Binder substitutions against a type I restriction enzyme R protein N-terminal domain-containing protein

The starting design is a 90-residue minibinder that meets its target with a strand and two helices. The target is a type I restriction enzyme R protein N-terminal domain-containing protein, and the sequence shown may be one domain of it. All structures and binding effects described here come from computation, not from measurement.

Target sequence: MQDLNFPAYDFRLKNSENKVWIFDEIRKKFVVLQPEEWVRQHAIKFLIHEKKYPKSHINVEKQLKVNKVVKRYDIVVFDVDGGIRVLVECKAPNIKINQKTFDQIAQYNMRLGAEYLMVTNGLDHYFCKMDYSEEKYHFLEQVPDFSR

Starting design: MEVWTIRMSNGSKNGRIQNLALYAIFEAQELIERREKNGDDDDDDDSDLIAALRRLVDELLEVLSSNRGSDDELFRLIRQLSDLVERMRR

The two are predicted to dock like this:
């Protein structure tokens, strides 16, 4: 099993009810620790500490309504004006991210209007900027820092 | 219930040992969950083995959080946990 490709962070863990739990500082509760959750918690720390996103703008496993269908999204970051700045999709480390998967996530994001998309399995990180005028996206080397 | 703070040192030698520990914990957790869903309540040996898994997970988390355990202690606990998981999968 490979190390995650993220900086070092502190995590709060507990063993309870025959499960290992990890503290989610956004939702302010312990959630069951599984490989995908491990990636999600790292992505949350990354946004806060590396990209300087305020916690109050970050939402985890948020339900949003798209065309009368309610869907749950891994991480949604809102801008100061209430628009979606970044959408983050997390996968367990053993799940490969291929072009088909990325295209599906990007197409889905066009319906939400997010400015940036991040997809990660904790080992590989992909970033893009959405271009709604031309209905396409452009890969980036990194998602930008939070701006006011 | 005890809460441990774990500092992950990804991309270093210490981070490799920490990740080995964490993935051993993931395997143990998966096994416990599967056995509780499909387990035979009449099997006392299985109940004892599950208790041993939980004890090893607790021990491993404590050593990880203390950051004072030796690499030898971490490898010993990882080996014990992994051996028990393999034994229960037979």
């Amino acid at each position: 099993m490979q190390d995650l490709n993220f900086p070092a962070y502190d995590f709060r863990l507990k063993n309870s009810e025959n499960k290992v739990w990890i503290f989610d500082e956004i939702r302010k509760k312990f959630v069951v620790l599984q490989p995908e959750e491990w990636v999600r918690q790292h992505a949350i720390k990354f946004l806060i500490h590396e990209k300087k996103y305020p916690k109050s703008h970050i939402n985890v496993e948020k339900q949003l309504k798209v065309n009368k269908v309610v869907k749950r999204y891994d991480i949604v970051v809102f801008d100061v004006d209430g628009g979606i700045r970044v959408l983050v999709e997390c996968k367990a480390p053993n799940i490969k991210i291929n072009q088909k998967t990325f295209d599906q996530i990007a197409q889905y994001n066009m319906r939400l209007g997010a400015e940036y998309l991040m997809v990660t399995n904790g080992l590989d990180h992909y970033f893009c900027k959405m271009d709604y005028s031309e209905e396409k996206y452009h890969f980036l080397e990194q998602v930008p820092d939070f701006s006011r | 219930m005890e809460v441990w703070t774990i500092r992950m040192s990804n991309g270093s030698k210490n981070g490799r040992i920490q990740n080995l520990a964490l993935y051993a914990i993931f395997e143990a957790q998966e096994l416990i969950e599967r056995r509780e869903k499909n387990g035979d309540d009449d099997d006392d040996d299985d109940s004892d083995l599950i208790a041993a898994l939980r004890r090893l997970v607790d021990e491993l988390l404590e050593v990880l959080s203390s950051n004072r355990g030796s690499d030898d202690e971490l490898f010993r606990l990882i080996r014990q946990l992994s051996d028990l998981v393999e034994r229960m999968r037979r």

The binder's strand pairs with a target strand, with backbone hydrogen bonds from binder W4 to target L13 and from binder I6 to target F11. In the first helix, binder L22 and F26 rest against target W38, and binder Q29 hydrogen-bonds to the backbone of target V20 and L33. From the second helix, binder L61 lies against target L13, while binder R54 and D58 reach target N18 and N15. Each variant is made from the best design so far, called the parent, and compared with it. Substitutions always refer to the binder.

1. G15S, in the first helix, leaves predicted affinity about the same. The glycine only grazes target D3, whereas serine hydrogen-bonds to it. Elsewhere, binder Q29 loses its bond to the backbone of target L33, and binder I25 and I32 lose their packing, which may offset the gain. The parent is kept.

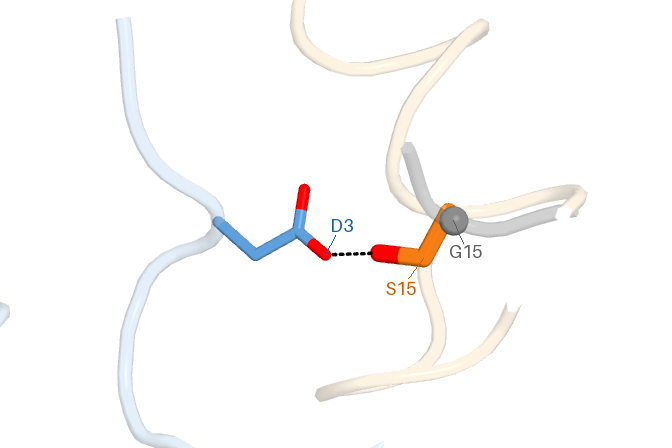
G15S beside target D3, with the old side chain in gray, the new one in orange and target residues in blue. Each close-up shows one of several predicted models, with close polar atoms joined by dashes; the discussion ignores those that don't recur across predictions.

2. V3M and D58N together perform much like the parent in silico. In the loop before the strand, methionine keeps valine's contacts with target K14 and F30 but not with R12. In the second helix, asparagine still hydrogen-bonds to target N15, though it no longer packs there, so this bond apparently does not require a charge. Neither substitution is kept.

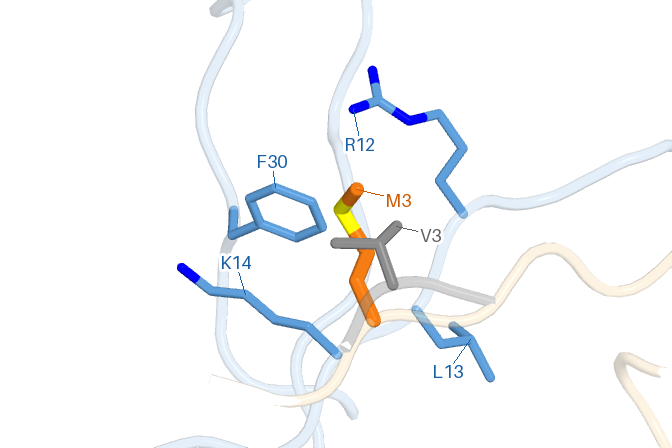
V3M with target R12, L13, K14 and F30.

3. With I32T, predicted affinity increases. Both side chains sit in the first helix against target N18, in a loop. Threonine is branched like isoleucine but smaller and polar, which may suit an asparagine neighbor better. The contacts alone do not explain the gain: binder R7 picks up packing on target D10, while binder R54 gives up packing on target N18. This variant becomes the parent.

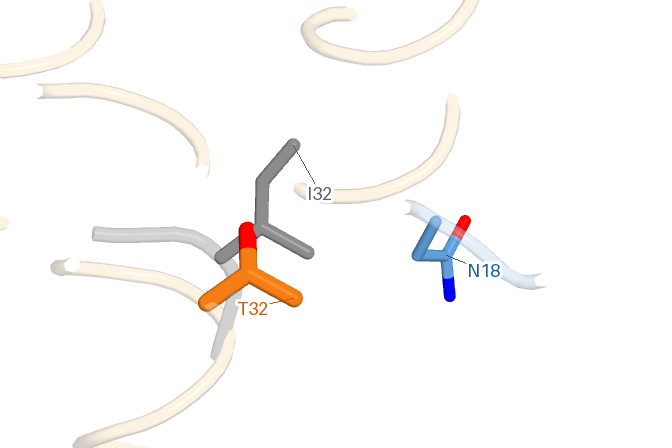
I32T next to target N18.

4. W4F makes little difference to predicted binding. Phenylalanine loses tryptophan's contact with target K14 but preserves the backbone hydrogen bonding to target L13. Strand pairing therefore seems to matter more at this position than the size of the ring. The parent stands.

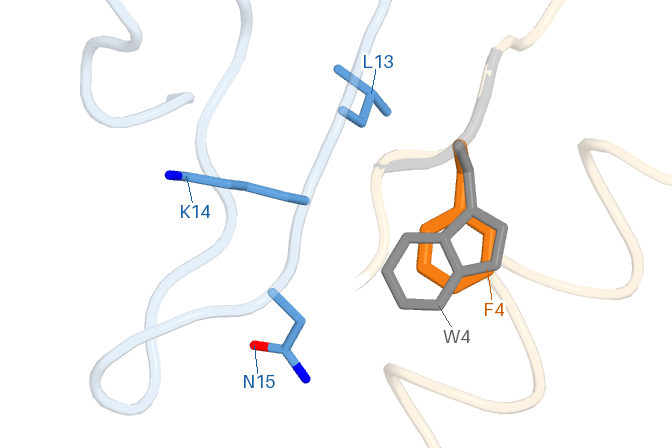
W4F alongside target L13, K14 and N15.

5. The V3L variant is predicted to bind more weakly. Leucine lies against target F30 just as valine does, and no contact is lost, so the contacts offer no clear reason. Since methionine was tolerated here alongside D58N, length alone is an unlikely cause, and leucine's particular branching may fit less well. Valine stays.

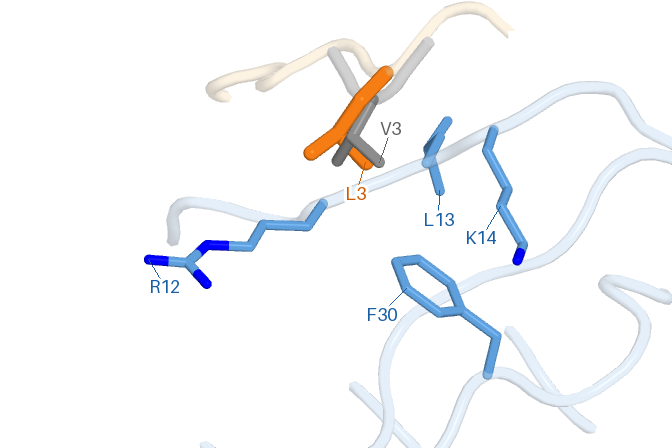
V3L near target R12, L13, K14 and F30.

6. L61Q underperforms badly in silico. In the parent, this second-helix leucine packs against target L13, but the variant cannot be placed on the target with any confidence. A polar amide probably makes a poor replacement in a hydrophobic contact, and it might also disturb the binder's own packing. The variant is discarded.

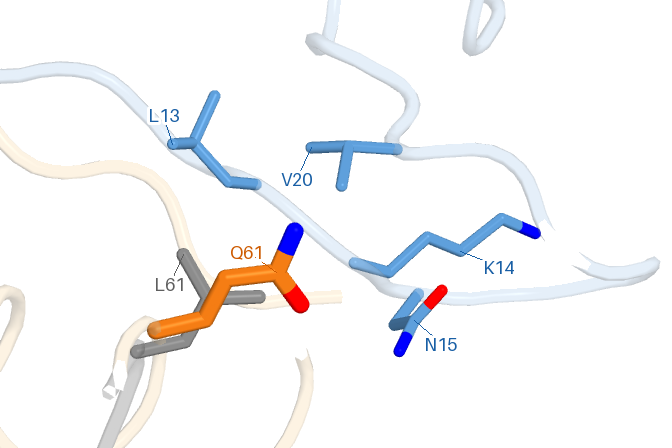
L61Q laid onto the earlier design's pose, with target L13, K14, N15 and V20.

7. N10A is expected to help binding. In the parent, the loop asparagine only brushes target D3, L4, F6, P7 and H42, and alanine makes no lasting contact at all. Nearby, binder R7 gains a hydrogen bond to the backbone of target A8, while binder M8 loses its backbone pairing with target Y9 and its contact with target F11. Removing a polar group that lacks a firm partner may let the loop settle more favorably. N10A joins I32T in the parent.

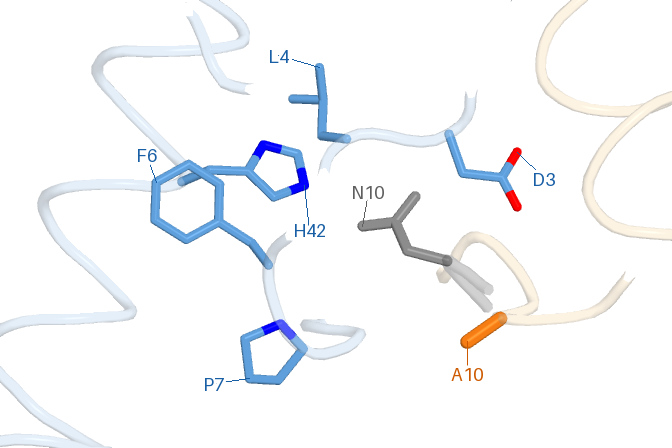
N10A with target D3, L4, F6, P7 and H42.

8. Predicted affinity decreases sharply with Q29M. The glutamine, in the first helix, lies against target K19 and hydrogen-bonds to the backbone of target V20 and L33. Methionine packs on target K19 and V20 but has no amide to make those bonds. It likely leaves polar backbone groups covered and unpartnered, a cost that hydrophobic contact does not repay. The parent is retained.

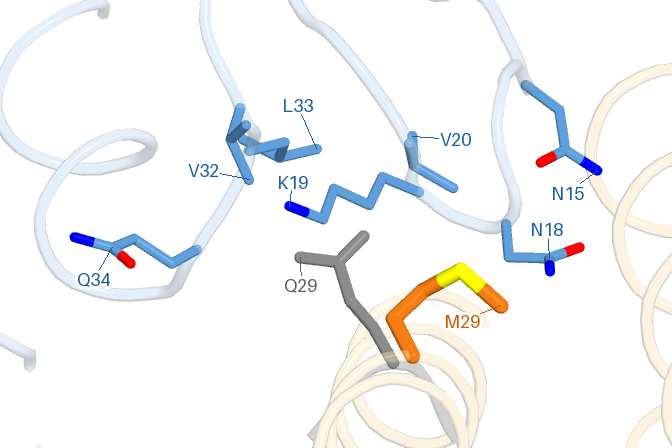
Q29M among target N15, N18, K19, V20, V32, L33 and Q34.

9. W4F combined with T5E is predicted to bind far more weakly. Phenylalanine again keeps the pairing with target L13 and loses target K14. Next along the strand, threonine's contact with target D10 gives way to a salt bridge between glutamate and target R12. W4F was neutral on an earlier parent, which casts suspicion on T5E, although it is not tested alone. Glutamate favors strands less than threonine does and may be repelled by target D10. Both are dropped.

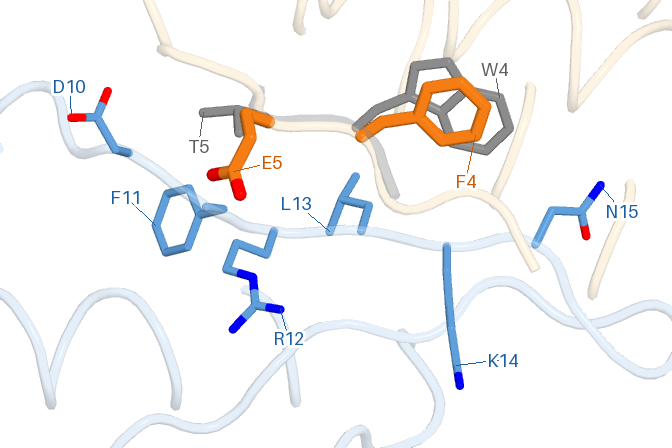
W4F and T5E opposite target D10, F11, R12, L13, K14 and N15.

10. Pairing W4F with G11N also underperforms by a wide margin in silico. Position 4 changes as before, and loop position 11 makes only a glancing contact with target D3 as either residue. Binder T32 loses its packing on target N18, but this hardly accounts for so large a fall. Glycine may allow a loop shape that asparagine strains, though the pair does not isolate that effect. The parent is unchanged.

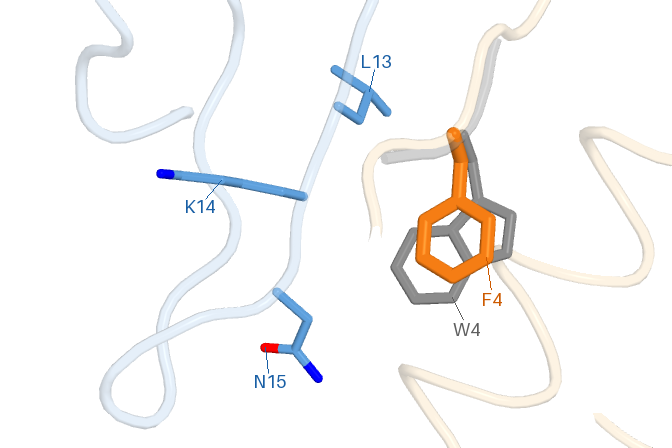
W4F with target L13, K14 and N15.

11. R7T with L22I is expected to hurt binding. The loop arginine lies along target A8, Y9 and D10, hydrogen-bonding to the backbone of A8 and forming a salt bridge with D10. The shorter, uncharged threonine reaches only target D10, with which it hydrogen-bonds. In the first helix, isoleucine keeps leucine's contact with target W38. The lost reach and charge of arginine are a plausible cause, but the two effects are not separated. Neither is carried forward.

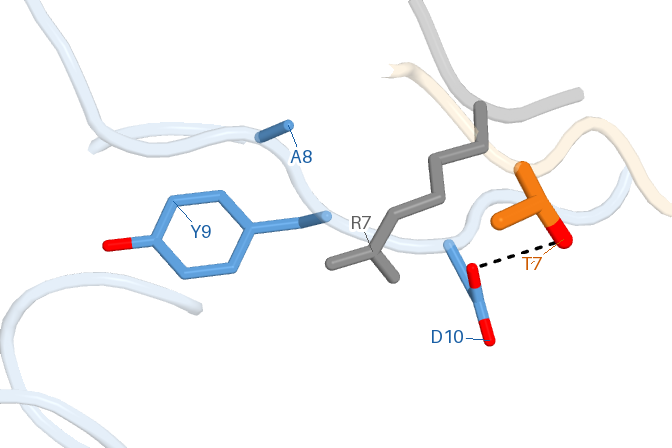
R7T beside target A8, Y9 and D10.

12. E2L with R54Y leaves predicted affinity essentially level. Position 2, in the opening loop, scarcely meets the target as either residue. In the second helix, tyrosine keeps the backbone hydrogen bond to target N15, replaces arginine's bond to target N18 with one to that residue's backbone, and packs on target N18 and K19. Binder T32 and E33 lose their contacts with those same residues, so the ring may simply take over from its neighbors. The parent remains.

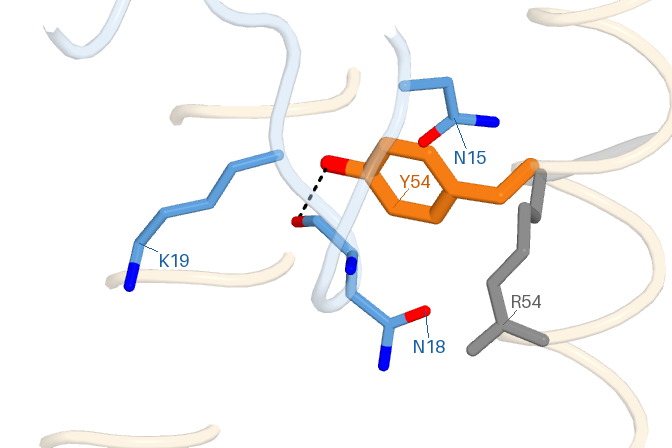
R54Y with target N15, N18 and K19.

13. W4F together with Q29N outperforms the parent in silico. Phenylalanine keeps the strand pairing and again gives up target K14. Asparagine preserves glutamine's hydrogen bonds to the backbone of target V20 and L33 and adds packing on V20. Farther along the helix, binder T32 gains a hydrogen bond to the backbone of target N18 and contact with target K19, and binder E36 forms a salt bridge with that lysine. The shorter amide may draw the helix closer to this loop, although Q29N is not tested alone. Both substitutions enter the parent.

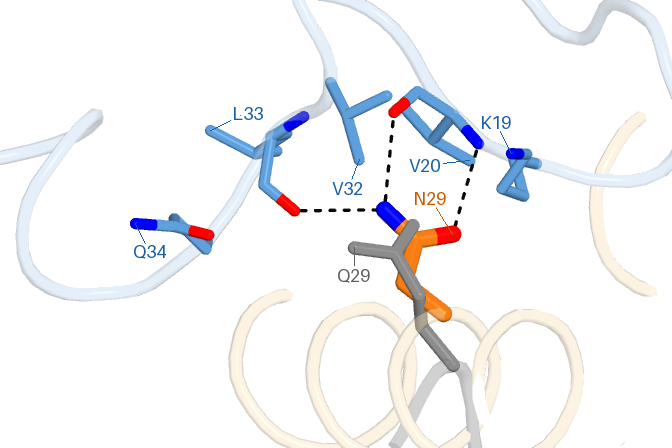
Q29N with target K19, V20, V32, L33 and Q34.

14. Y23F with N29S brings a large decrease in predicted affinity. Both lie in the first helix. Phenylalanine retains only a trace of tyrosine's contact with target M1. Serine just skims target V20 and makes neither backbone hydrogen bond, and the newly gained contacts of binder T32 and E36 disappear. Serine is probably too short to replace the amide, which would agree with the result for Q29M, but Y23F may contribute too. The pair is set aside.

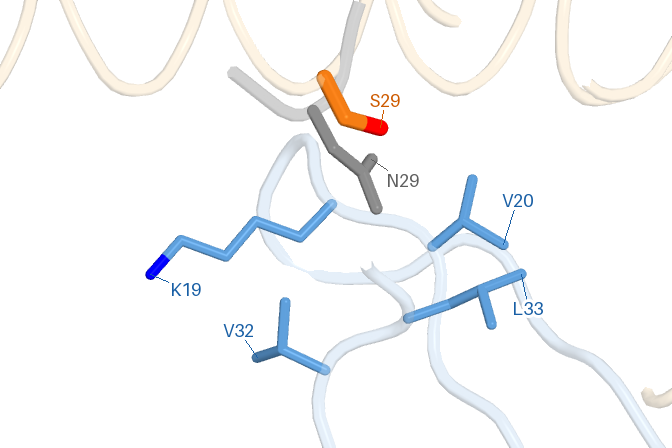
N29S near target K19, V20, V32 and L33.

15. I6M underperforms in silico. Methionine keeps the backbone pairing with target F11 and the packing on target L13, so the contacts do not reveal the cause. Isoleucine, branched close to the backbone, generally favors strands and may hold this segment more firmly than flexible methionine. Isoleucine is retained.

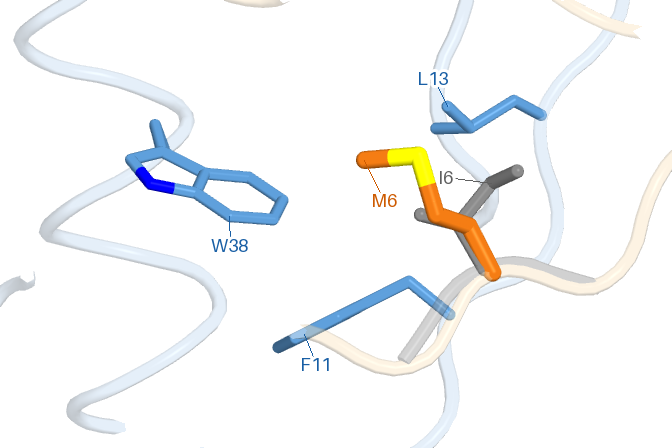
I6M with target F11, L13 and W38.

16. S9Q has no appreciable effect on predicted affinity. The loop serine is at the very edge of contact with target D3, and glutamine finds no steady partner. The position seems to contribute little to the interface, and the parent is kept.

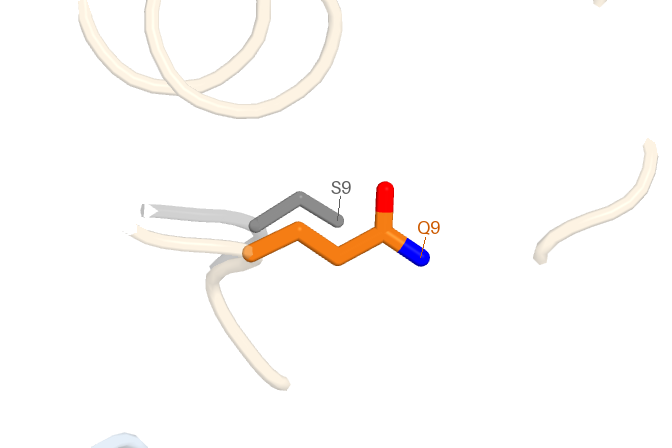
S9Q, with no target residue close enough to be drawn.

17. The I50L variant is predicted to bind about as tightly as the parent. Both isomers, in the second helix, only graze target N18, so the change in branching probably has little to act on. Binder R7 loses its contact with target Y9 without evident cost. The substitution is not adopted.

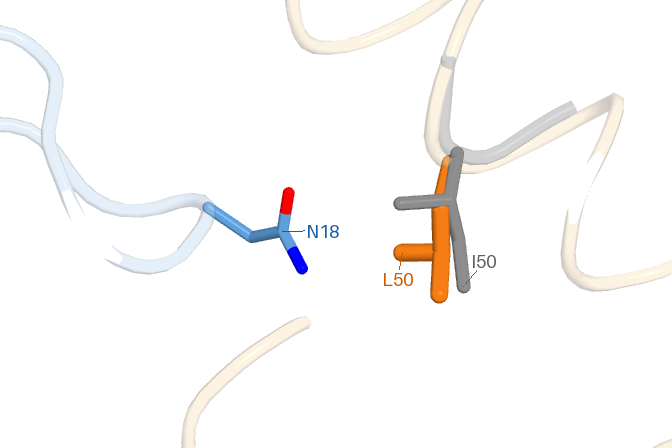
I50L near target N18.

18. S9R with L22I is expected neither to help nor to hurt. Arginine exchanges serine's faint contact with target D3 for an equally faint one with target A8, and isoleucine again rests on target W38. This tolerance of L22I, on a later parent, adds to the suspicion that R7T caused the loss in variant 11. The parent stands.

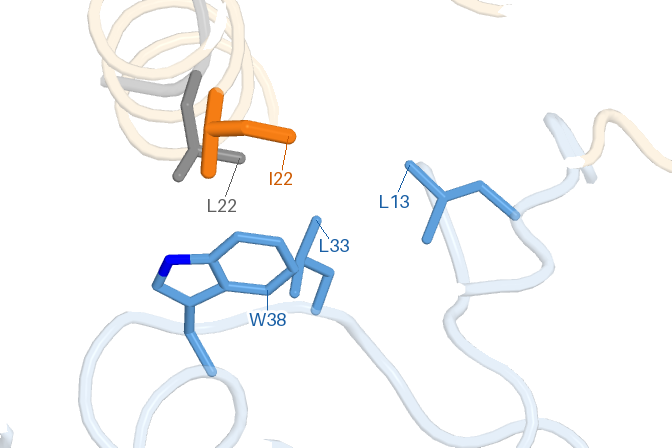
L22I with target L13, L33 and W38.

19. R54F leaves predicted binding much as it was. The hydrogen bond to target N15 comes from the binder's backbone and survives the substitution. The ring adds packing on target N15, N18 and K19, but binder T32 and V57 lose theirs on the same residues. As with tyrosine, contact seems to be redistributed with no net benefit. Arginine stays.

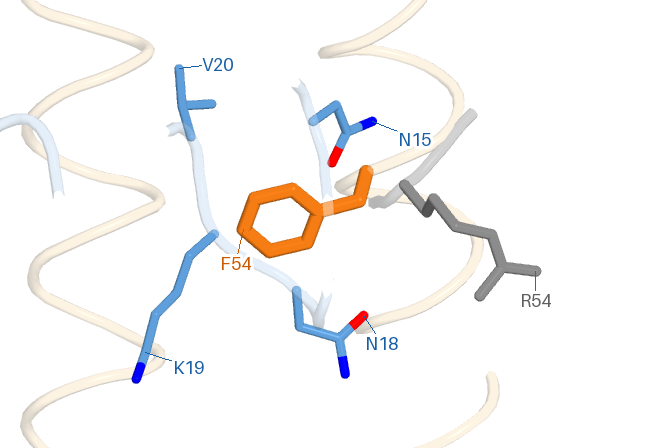
R54F among target N15, N18, K19 and V20.

The best design overall is variant 13, which carries W4F, N10A, Q29N and I32T. It far outperforms the starting design in silico, and its interface is predicted with confidence.

Final design: MEVFTIRMSAGSKNGRIQNLALYAIFEANELTERREKNGDDDDDDDSDLIAALRRLVDELLEVLSSNRGSDDELFRLIRQLSDLVERMRR

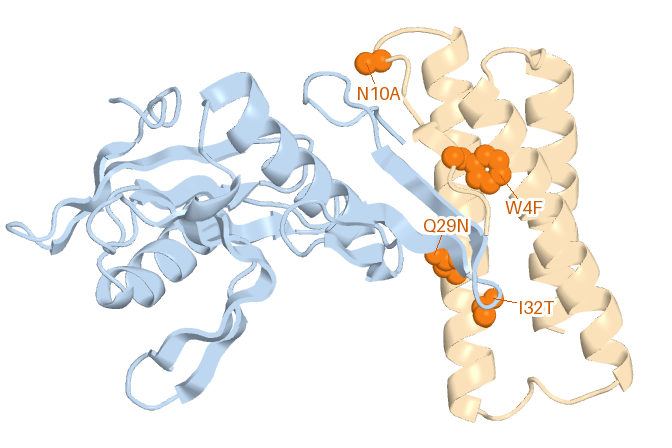
The whole final complex, with the target in pale blue, the binder in pale orange and the side chains that differ from the start as orange spheres.

Against this target, the predictions favor a binder strand that pairs with target F11 and L13. Either tryptophan or phenylalanine serves at binder position 4, while the branched V3, T5 and I6 are best left in place. In the following loop, the favored arrangement is arginine at 7 to meet target D10, a small alanine at 10 and probably glycine at 11.

The modelled hydrophobic contacts center on target L13, met by binder I6 and L61, and on target W38, met by binder M8, L22 and F26. At binder position 29, the predictions favor a side-chain amide able to bond to the backbone of target V20 and L33, with asparagine in the best design. Beside it, a small polar threonine at 32 and glutamate at 36 engage target N18 and K19. Binder positions 9, 50 and 54 tolerate the changes tried but show no predicted gain.

The clearest things to avoid, on these predictions, are a polar residue such as glutamine at 61 and loss of the amide at 29. Leucine at 3 and methionine at 6 are also disfavored, as are T5E, R7T, G11N and N29S, although these are seen only in pairs. An added salt bridge or extra packing is not in itself a reason to expect tighter binding, especially when it displaces contacts the binder already makes.